Mutations in a nanobody designed against a Spirosoma pollinicola BLUF domain protein

The target is a BLUF domain protein from Spirosoma pollinicola: MAHCIVYFSTSVRLFDQEDILNILQQSHQHNAQAGITGILLYMHGHIIQVVEGEQQAVVALFKRIEMDPRHKNVACVLNQSIAERLFAQWRMGYETLTTQQFGQIRTMIDVDQRLEIPAEENEPAILKTLKAFYKINHQG

The starting nanobody, numbered sequentially and not by an antibody scheme, is: QVQLVESGGGLVQAGGSLRLSCAASGFTVSSNDMYWYRQAPGKEREWVAAIKAKGGKGEYADSVKGRFTISRDNAKNTVYLQMNSLKPEDTAVYYCYVYFGDQYWGQGTQVTVSA

This is the structural model for those sequences.
């Protein structure tokens, strides 16, 4: 049993790959010490991040993320327990999204706002989608 | 101890100029991305400018592009914001910011631009 937060945000400036890797390096030791895993996906100023771990650690990390002024418009789209981690091998994986992939994720969230996630699902649909896009893009 | 101290704020007429300074201690400005933010009364804090550790080129919010210039003096461990062609809309408290293991803010310096 782990806790999971998924959020969207907008970077205050356009980051290149080096900028993102530096930001991830800055947090690497804290994530390892707190047992945090997940992925960060980026597309032209749009950030999507999945953070997984023990509930108190994930909630504390998200509060620090919300206060980080290097991004804005932080919107939490998932905040719940999950049966098992989806990104356990990643102290924070990183990939870029295509414009089409980002658009598909936004459409999925608009549908989720109108419909509740089915109670019988063990993994929320947004997490399955993000995992699939991470795998596809990591090959490239 | 990481510390950021802003100075150089004041009252200036529209069209005028000011240079803000952010004196840093406890870390090296040349090795870290440095940021300027501002907060006008009743508004959320907004990003103004950044200078990258590598390359040293400034990046700017659209509202200040072409009027403001961020720079640094590594010998003085200080970051500057040169503000030209100031407008009343630039009235705000200006803050220096760095991420160095944690988030650090200065106390801010007031800039007031009169018509």
């Amino acid at each position: 049993m782990a806790h999971c937060i998924v959020y969207f945000s907008t970077s205050v400036r356009l980051f290149d790959q080096e900028d993102i890797l530096n930001i991830l390096q800055q947090s690497h030791q804290h994530n390892a010490q707190a047992g945090i895993t997940g992925i960060l996906l980026y597309m032209h100023g749009h950030i999507i991040q999945v953070v997984e771990g023990e509930q108190q650690a994930v909630v504390a990390l998200f509060k620090r993320i919300e206060m980080d002024p290097r991004h804005k418009n932080v919107a939490c789209v998932l905040n719940q327990s999950i049966a098992e981690r989806l990104f356990a091998q990643w102290r924070m994986g990183y990939e870029t999204l295509t414009t089409q992939q980002f658009g598909q994720i936004r459409t999925m969230i608009d549908v989720d706002q109108r419909l509740e996630i089915p109670a019988e699902e063990n993994e929320p649909a947004i997490l399955k989608t993000l995992k699939a896009f991470y795998k596809i893009n990591h090959q490239g | 101890q990481v510390q950021l101290v802003e100075s150089g704020g004041g009252l200036v007429q529209a069209g005028g100029s000011l240079r803000l300074s952010c004196a840093a201690s406890g870390f090296t400005v040349s090795s870290n991305d440095m940021y300027w933010y501002r907060q006008a009364p009743g508004k959320e804090r907004e990003w103004v400018a950044a200078i990258k550790a590598k390359g040293g080129k400034g990046e700017y919010a659209d509202s200040v592009k072409g009027r403001f210039t961020i720079s640094r003096d590594n010998a003085k461990n200080t970051v500057y914001l040169q503000m030209n062609s100031l407008k009343p809309e630039d009235t705000a408290v200006y803050y220096c910011y760095v991420y160095f293991g944690d988030q650090y803010w200065g106390q801010g310096t007031q800039v007031t631009v009169s018509a």

Every structure and effect described here comes from a computational prediction of the interface, not from measurement.

The first mutant changes nanobody Lys52 to Glu. This CDR2 lysine forms salt bridges with target Asp16 and Asp19, while lying near the positive charge of target Arg13. Predicted affinity decreases sharply, and the starting design remains the running best. The mutant has no reliable binding pose, probably because a carboxylate repels the aspartates that the lysine attracted.

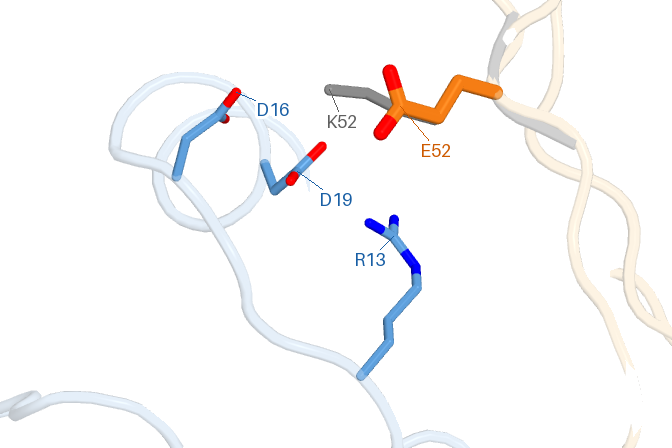
Lys52 to Glu overlaid on the earlier pose, with the old side chain gray, the new one orange, and target Arg13, Asp16 and Asp19 blue. These views use one predicted model apiece and draw its polar contacts as dashes; only those that persist from model to model count as bonds in the text.

The next mutant combines Tyr35 to Trp in CDR1 with Tyr97 to Lys in CDR3. Both tyrosines rest against target Arg70, and Tyr97 also touches target Pro69. The pair is predicted to be very harmful. The nanobody cannot be placed with confidence, and either the added bulk at 35 or the new positive charge at 97 could be responsible.

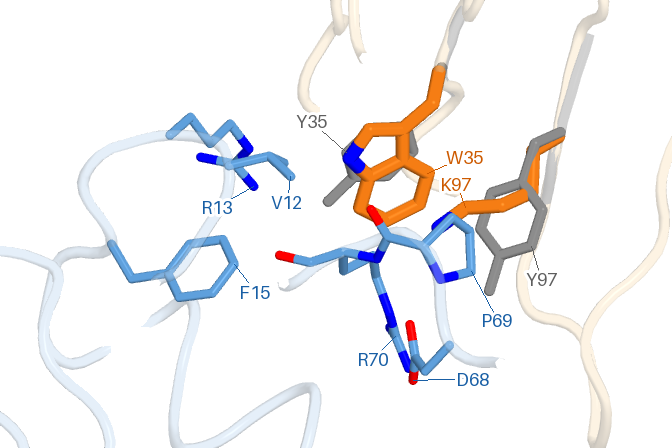
Tyr35 to Trp and Tyr97 to Lys overlaid on the earlier pose, near target Arg13, Pro69 and Arg70.

Tyr99 to Leu replaces a CDR3 ring that lies against target Gln26 and Arg70. This mutant scores far below the running best. No dependable pose emerges, which suggests that a shorter, branched side chain cannot stand in for the flat ring.

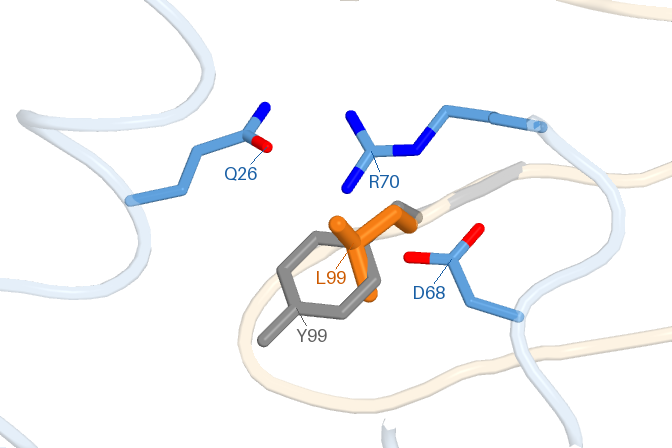
Tyr99 to Leu, with target Gln26, Asp68 and Arg70.

Tyr35 to Arg is then paired with Tyr97 to Lys, again replacing the rings that cover target Pro69 and Arg70. The calculation strongly disfavors the combination. The binding geometry becomes uncertain, plausibly because aromatic packing is traded for positive charge beside a target arginine.

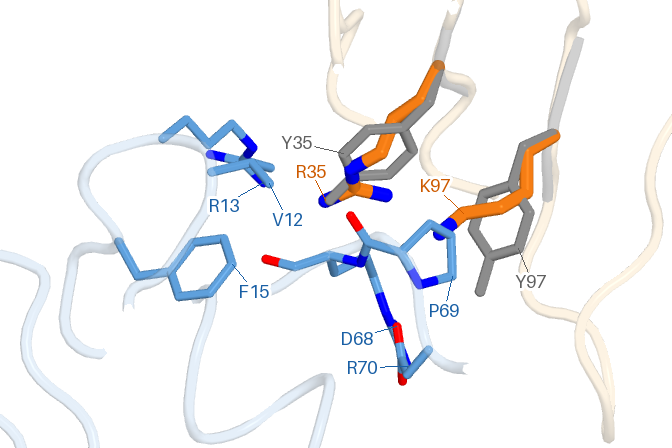
Tyr35 to Arg and Tyr97 to Lys overlaid on the earlier pose, near target Arg13, Pro69 and Arg70.

Tyr99 to Phe removes only the hydroxyl from the side chain touching target Gln26 and Arg70. The mutation is predicted to be harmless, but offers no gain and is not kept. Phenylalanine preserves the same packing. Set beside leucine, it suggests that the ring is what matters in this design.

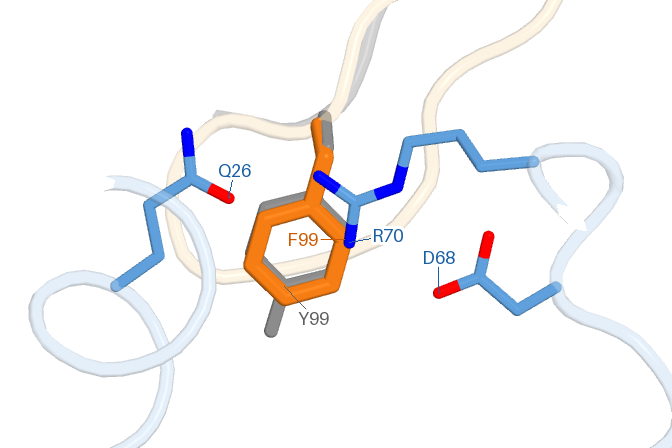
Tyr99 to Phe, with target Gln26, Asp68 and Arg70.

Tyr35 to His puts a smaller, more polar ring where tyrosine meets target Arg70. It is predicted to destabilize the complex greatly, and leaves no trustworthy pose. A change at 35 alone is therefore enough to upset the modelled interface, perhaps because histidine offers the arginine too little surface.

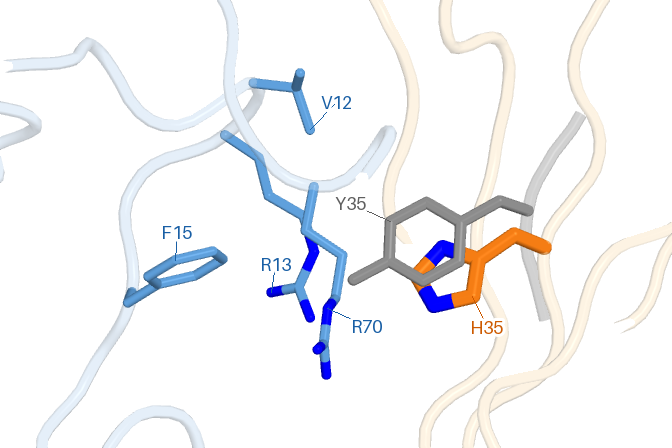
Tyr35 to His, with target Val12, Arg13, Phe15 and Arg70.

Another mutant joins Lys52 to Arg with Tyr99 to Val. The lysine pairs with target Asp16 and Asp19, and the tyrosine contacts target Gln26 and Arg70. Predicted affinity decreases steeply, and no clear binding mode remains. Since arginine retains the charge, the missing ring is the likelier cause, although this mutant does not separate the two.

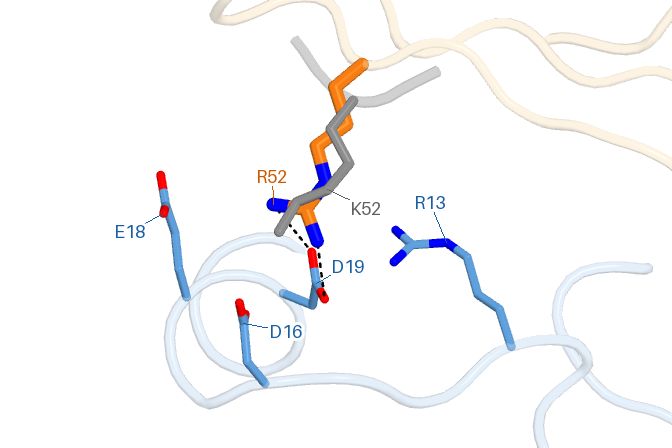
Lys52 to Arg, with target Arg13, Asp16, Glu18 and Asp19.

Gly101 to Asn and Gln103 to Met are made together in CDR3. The glycine has no consistent target contact, and the glutamine only grazes target Arg64, Met67, Asp68 and Pro69. Predicted affinity increases, and this mutant becomes the running best. Met103 settles against target Met67 and Asp68, Asn101 finds no regular partner, and nanobody Lys54 now touches target Glu18. The flexible, nonpolar methionine may fit this patch better, but an effect of Asn101 on loop shape cannot be excluded.

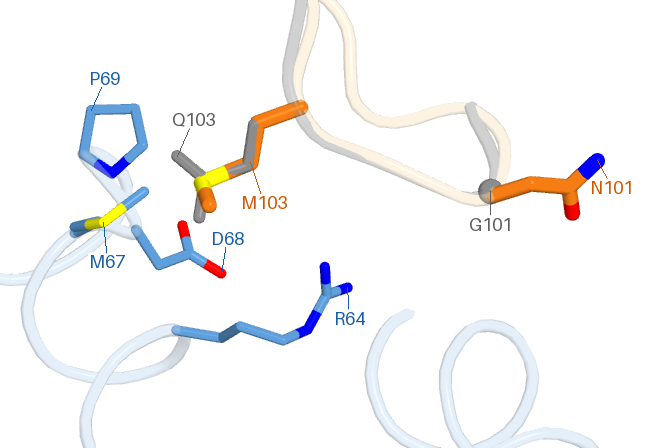
Gln103 to Met and Gly101 to Asn, with target Arg64, Met67, Asp68 and Pro69.

On this background, Tyr35 to Phe is combined with Tyr99 to Trp. Tyr35 touches target Arg70 and now hydrogen bonds to target Arg13, while Tyr99 touches target Gln26 and Arg70 and hydrogen bonds to target Arg64. The mutant scores far below the running best, with no convincing pose. Both hydroxyls are gone and the ring at 99 is larger, so lost hydrogen bonds and crowding are both possible reasons.

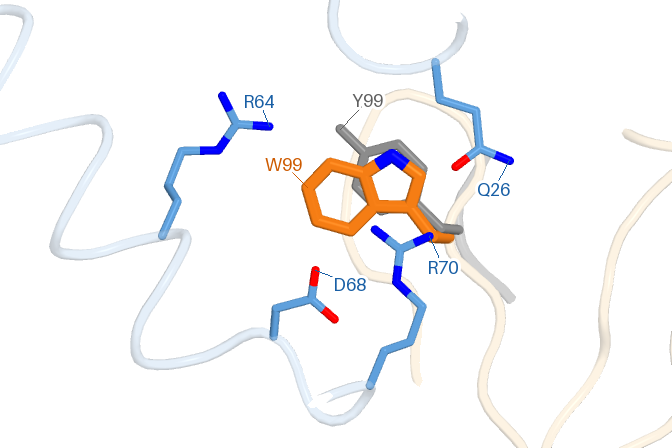
Tyr99 to Trp, with target Gln26, Arg64, Asp68 and Arg70.

Ala50 to Asp alters a CDR2 residue that scarcely reaches target Arg13. The mutation is predicted to be helpful and joins the running best. Asp50 forms a salt bridge with that arginine, which gives up its salt bridge to nanobody Asp33 and its hydrogen bond to nanobody Tyr35. The packing of nanobody Lys54 against target Glu18 also fades. A well-placed carboxylate beside Arg13 appears to outweigh these losses.

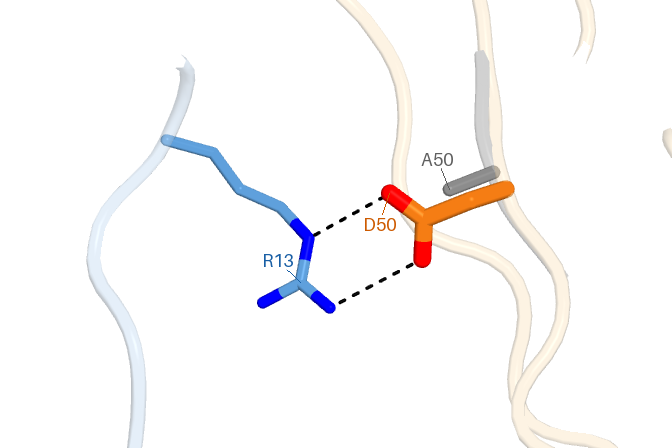
Ala50 to Asp, with target Arg13.

Asp102 to Ser and Met103 to Val come next, both in CDR3. The aspartate forms a salt bridge with target Arg64, and the methionine lies on target Met67 and Asp68. Together the mutations are predicted to destabilize the complex severely. Neither new residue keeps a lasting hold on the target, and nanobody Tyr99 loses its hydrogen bond to Arg64. Lost charge and shorter reach could each contribute.

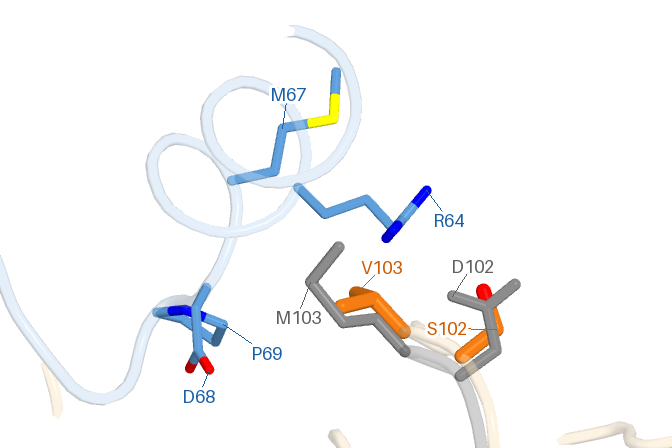
Met103 to Val and Asp102 to Ser, with target Arg64, Met67, Asp68 and Pro69.

Tyr97 to Met replaces a ring that, in the running best, sits against target Pro69. The change is strongly disfavored by the calculation. Met97 still touches the proline, and nanobody Met103 shifts from target Asp68 to Pro69. These contacts do not explain so large a drop, though proline often packs especially well against an aromatic face.

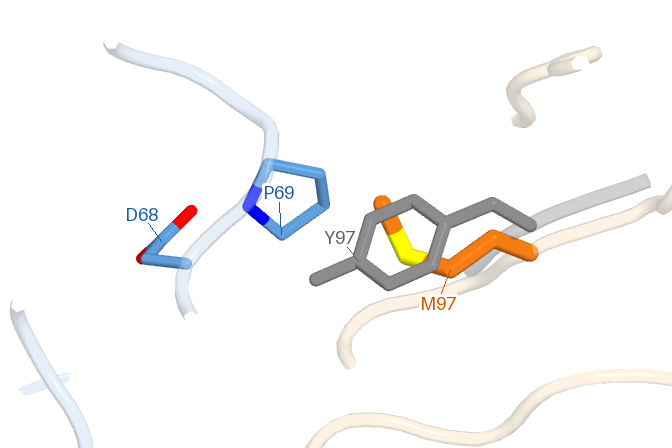
Tyr97 to Met, with target Asp68 and Pro69.

In the following mutant, Tyr99 to Ile, the original side chain contacts target Gln26 and Arg70 and hydrogen bonds to target Arg64. Predicted affinity decreases by a wide margin. Isoleucine retains only the Arg70 contact, and nanobody Glu59 ends up near the like charge of target Asp16. As with leucine, an aliphatic side chain seems unable to span this site.

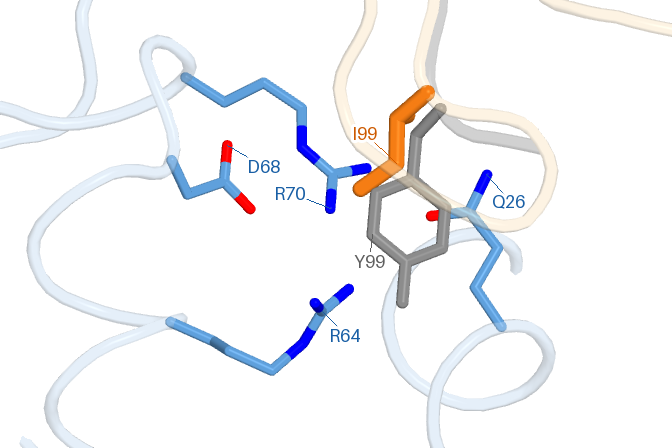
Tyr99 to Ile, with target Gln26, Arg64, Asp68 and Arg70.

Tyr35 to Arg is tried with Lys54 to Asp. The tyrosine leans on target Arg70, while the CDR2 lysine only brushes target Glu18. This pair is predicted to be highly harmful, and its pose is unresolved. Each mutation brings a charge near a target residue of the same sign, so either could cause repulsion, in addition to the loss of the ring.

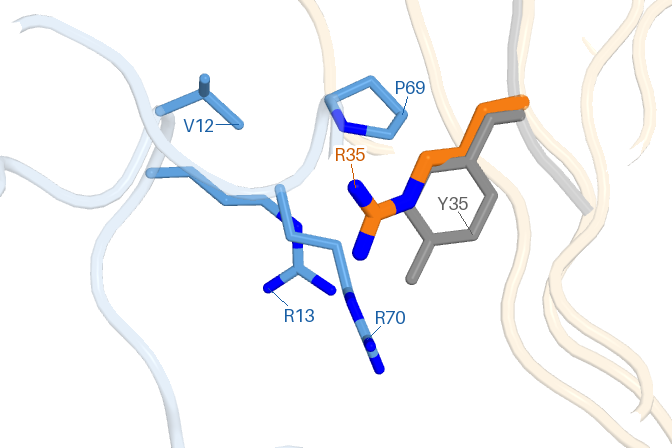
Tyr35 to Arg, with target Val12, Arg13, Pro69 and Arg70.

Tyr97 to Trp enlarges the ring next to target Pro69. It is predicted to stabilize the complex and is carried into the running best. Trp97 covers both Pro69 and target Arg70. Elsewhere, nanobody Asp33 is no longer close to target Asp19, while nanobody Lys52 is again near target Arg13. The broader aromatic face may improve packing on this target loop.

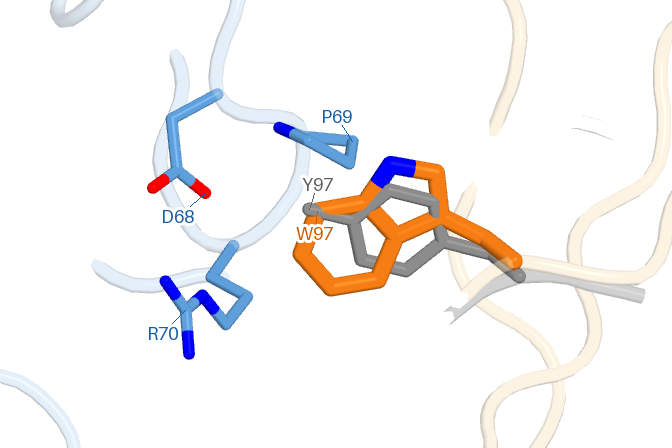
Tyr97 to Trp, with target Asp68, Pro69 and Arg70.

Lys52 to Arg is now tested alone, replacing a lysine that pairs with target Asp19 and lies near target Arg13. Predicted affinity is essentially unchanged, so lysine stays. Arginine forms salt bridges with target Asp16, Glu18 and Asp19 and remains close to Arg13. Having a positive charge here seems to matter more than reaching additional partners.

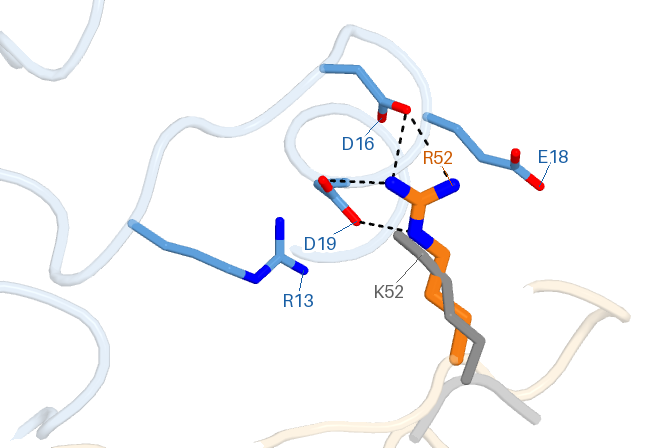
Lys52 to Arg, with target Arg13, Asp16, Glu18 and Asp19.

Trp97 to Phe shrinks the ring covering target Pro69 and Arg70. The mutant scores about level with the running best, which keeps its tryptophan. Phe97 touches only the proline, while nanobody Tyr99 picks up contact with Arg70. Direct contact between position 97 and Arg70 thus appears dispensable, and ring size alone does not explain tryptophan's advantage over tyrosine.

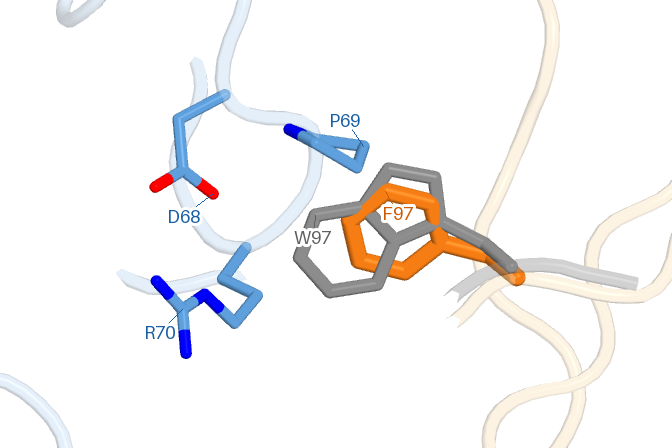
Trp97 to Phe, with target Asp68, Pro69 and Arg70.

The best design overall carries Ala50 to Asp, Tyr97 to Trp, Gly101 to Asn and Gln103 to Met. It scores far above the starting nanobody, and its interface is predicted with confidence.

Its sequence is: QVQLVESGGGLVQAGGSLRLSCAASGFTVSSNDMYWYRQAPGKEREWVADIKAKGGKGEYADSVKGRFTISRDNAKNTVYLQMNSLKPEDTAVYYCWVYFNDMYWGQGTQVTVSA

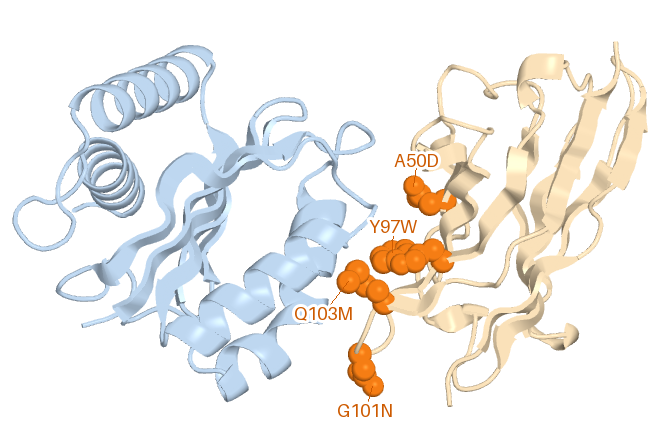
The whole final complex, with the target pale blue, the nanobody pale orange and the side chains that differ from the start as orange spheres.

Against this target, the predictions favor aromatic side chains around the loop containing Pro69 and Arg70. In the nanobody these are Tyr35 and Trp97, joined by framework Tyr37 and Trp105, while framework Trp47 covers target Val12 and Arg13. The framework positions are untested by mutation. Position 97 does about equally well with Trp or Phe. Position 99, beside target Gln26, favors Tyr or Phe, although Phe is tested only before the hydrogen bond to target Arg64 appears.

Around these rings, the predictions favor complementary charges on the nanobody: Asp50 for target Arg13, Lys or Arg at 52 for the acidic patch around target Asp19, and Asp102 for target Arg64. A long nonpolar side chain at 103 appears to suit target Met67 and Asp68, though the evidence for 102 and 103 comes only from double mutants. The calculation disfavors aliphatic residues at 97 or 99, a negative charge at 52, and Ser102 combined with Val103. It also disfavors every mutant that replaces Tyr35, including those that put positive charge beside target Arg70.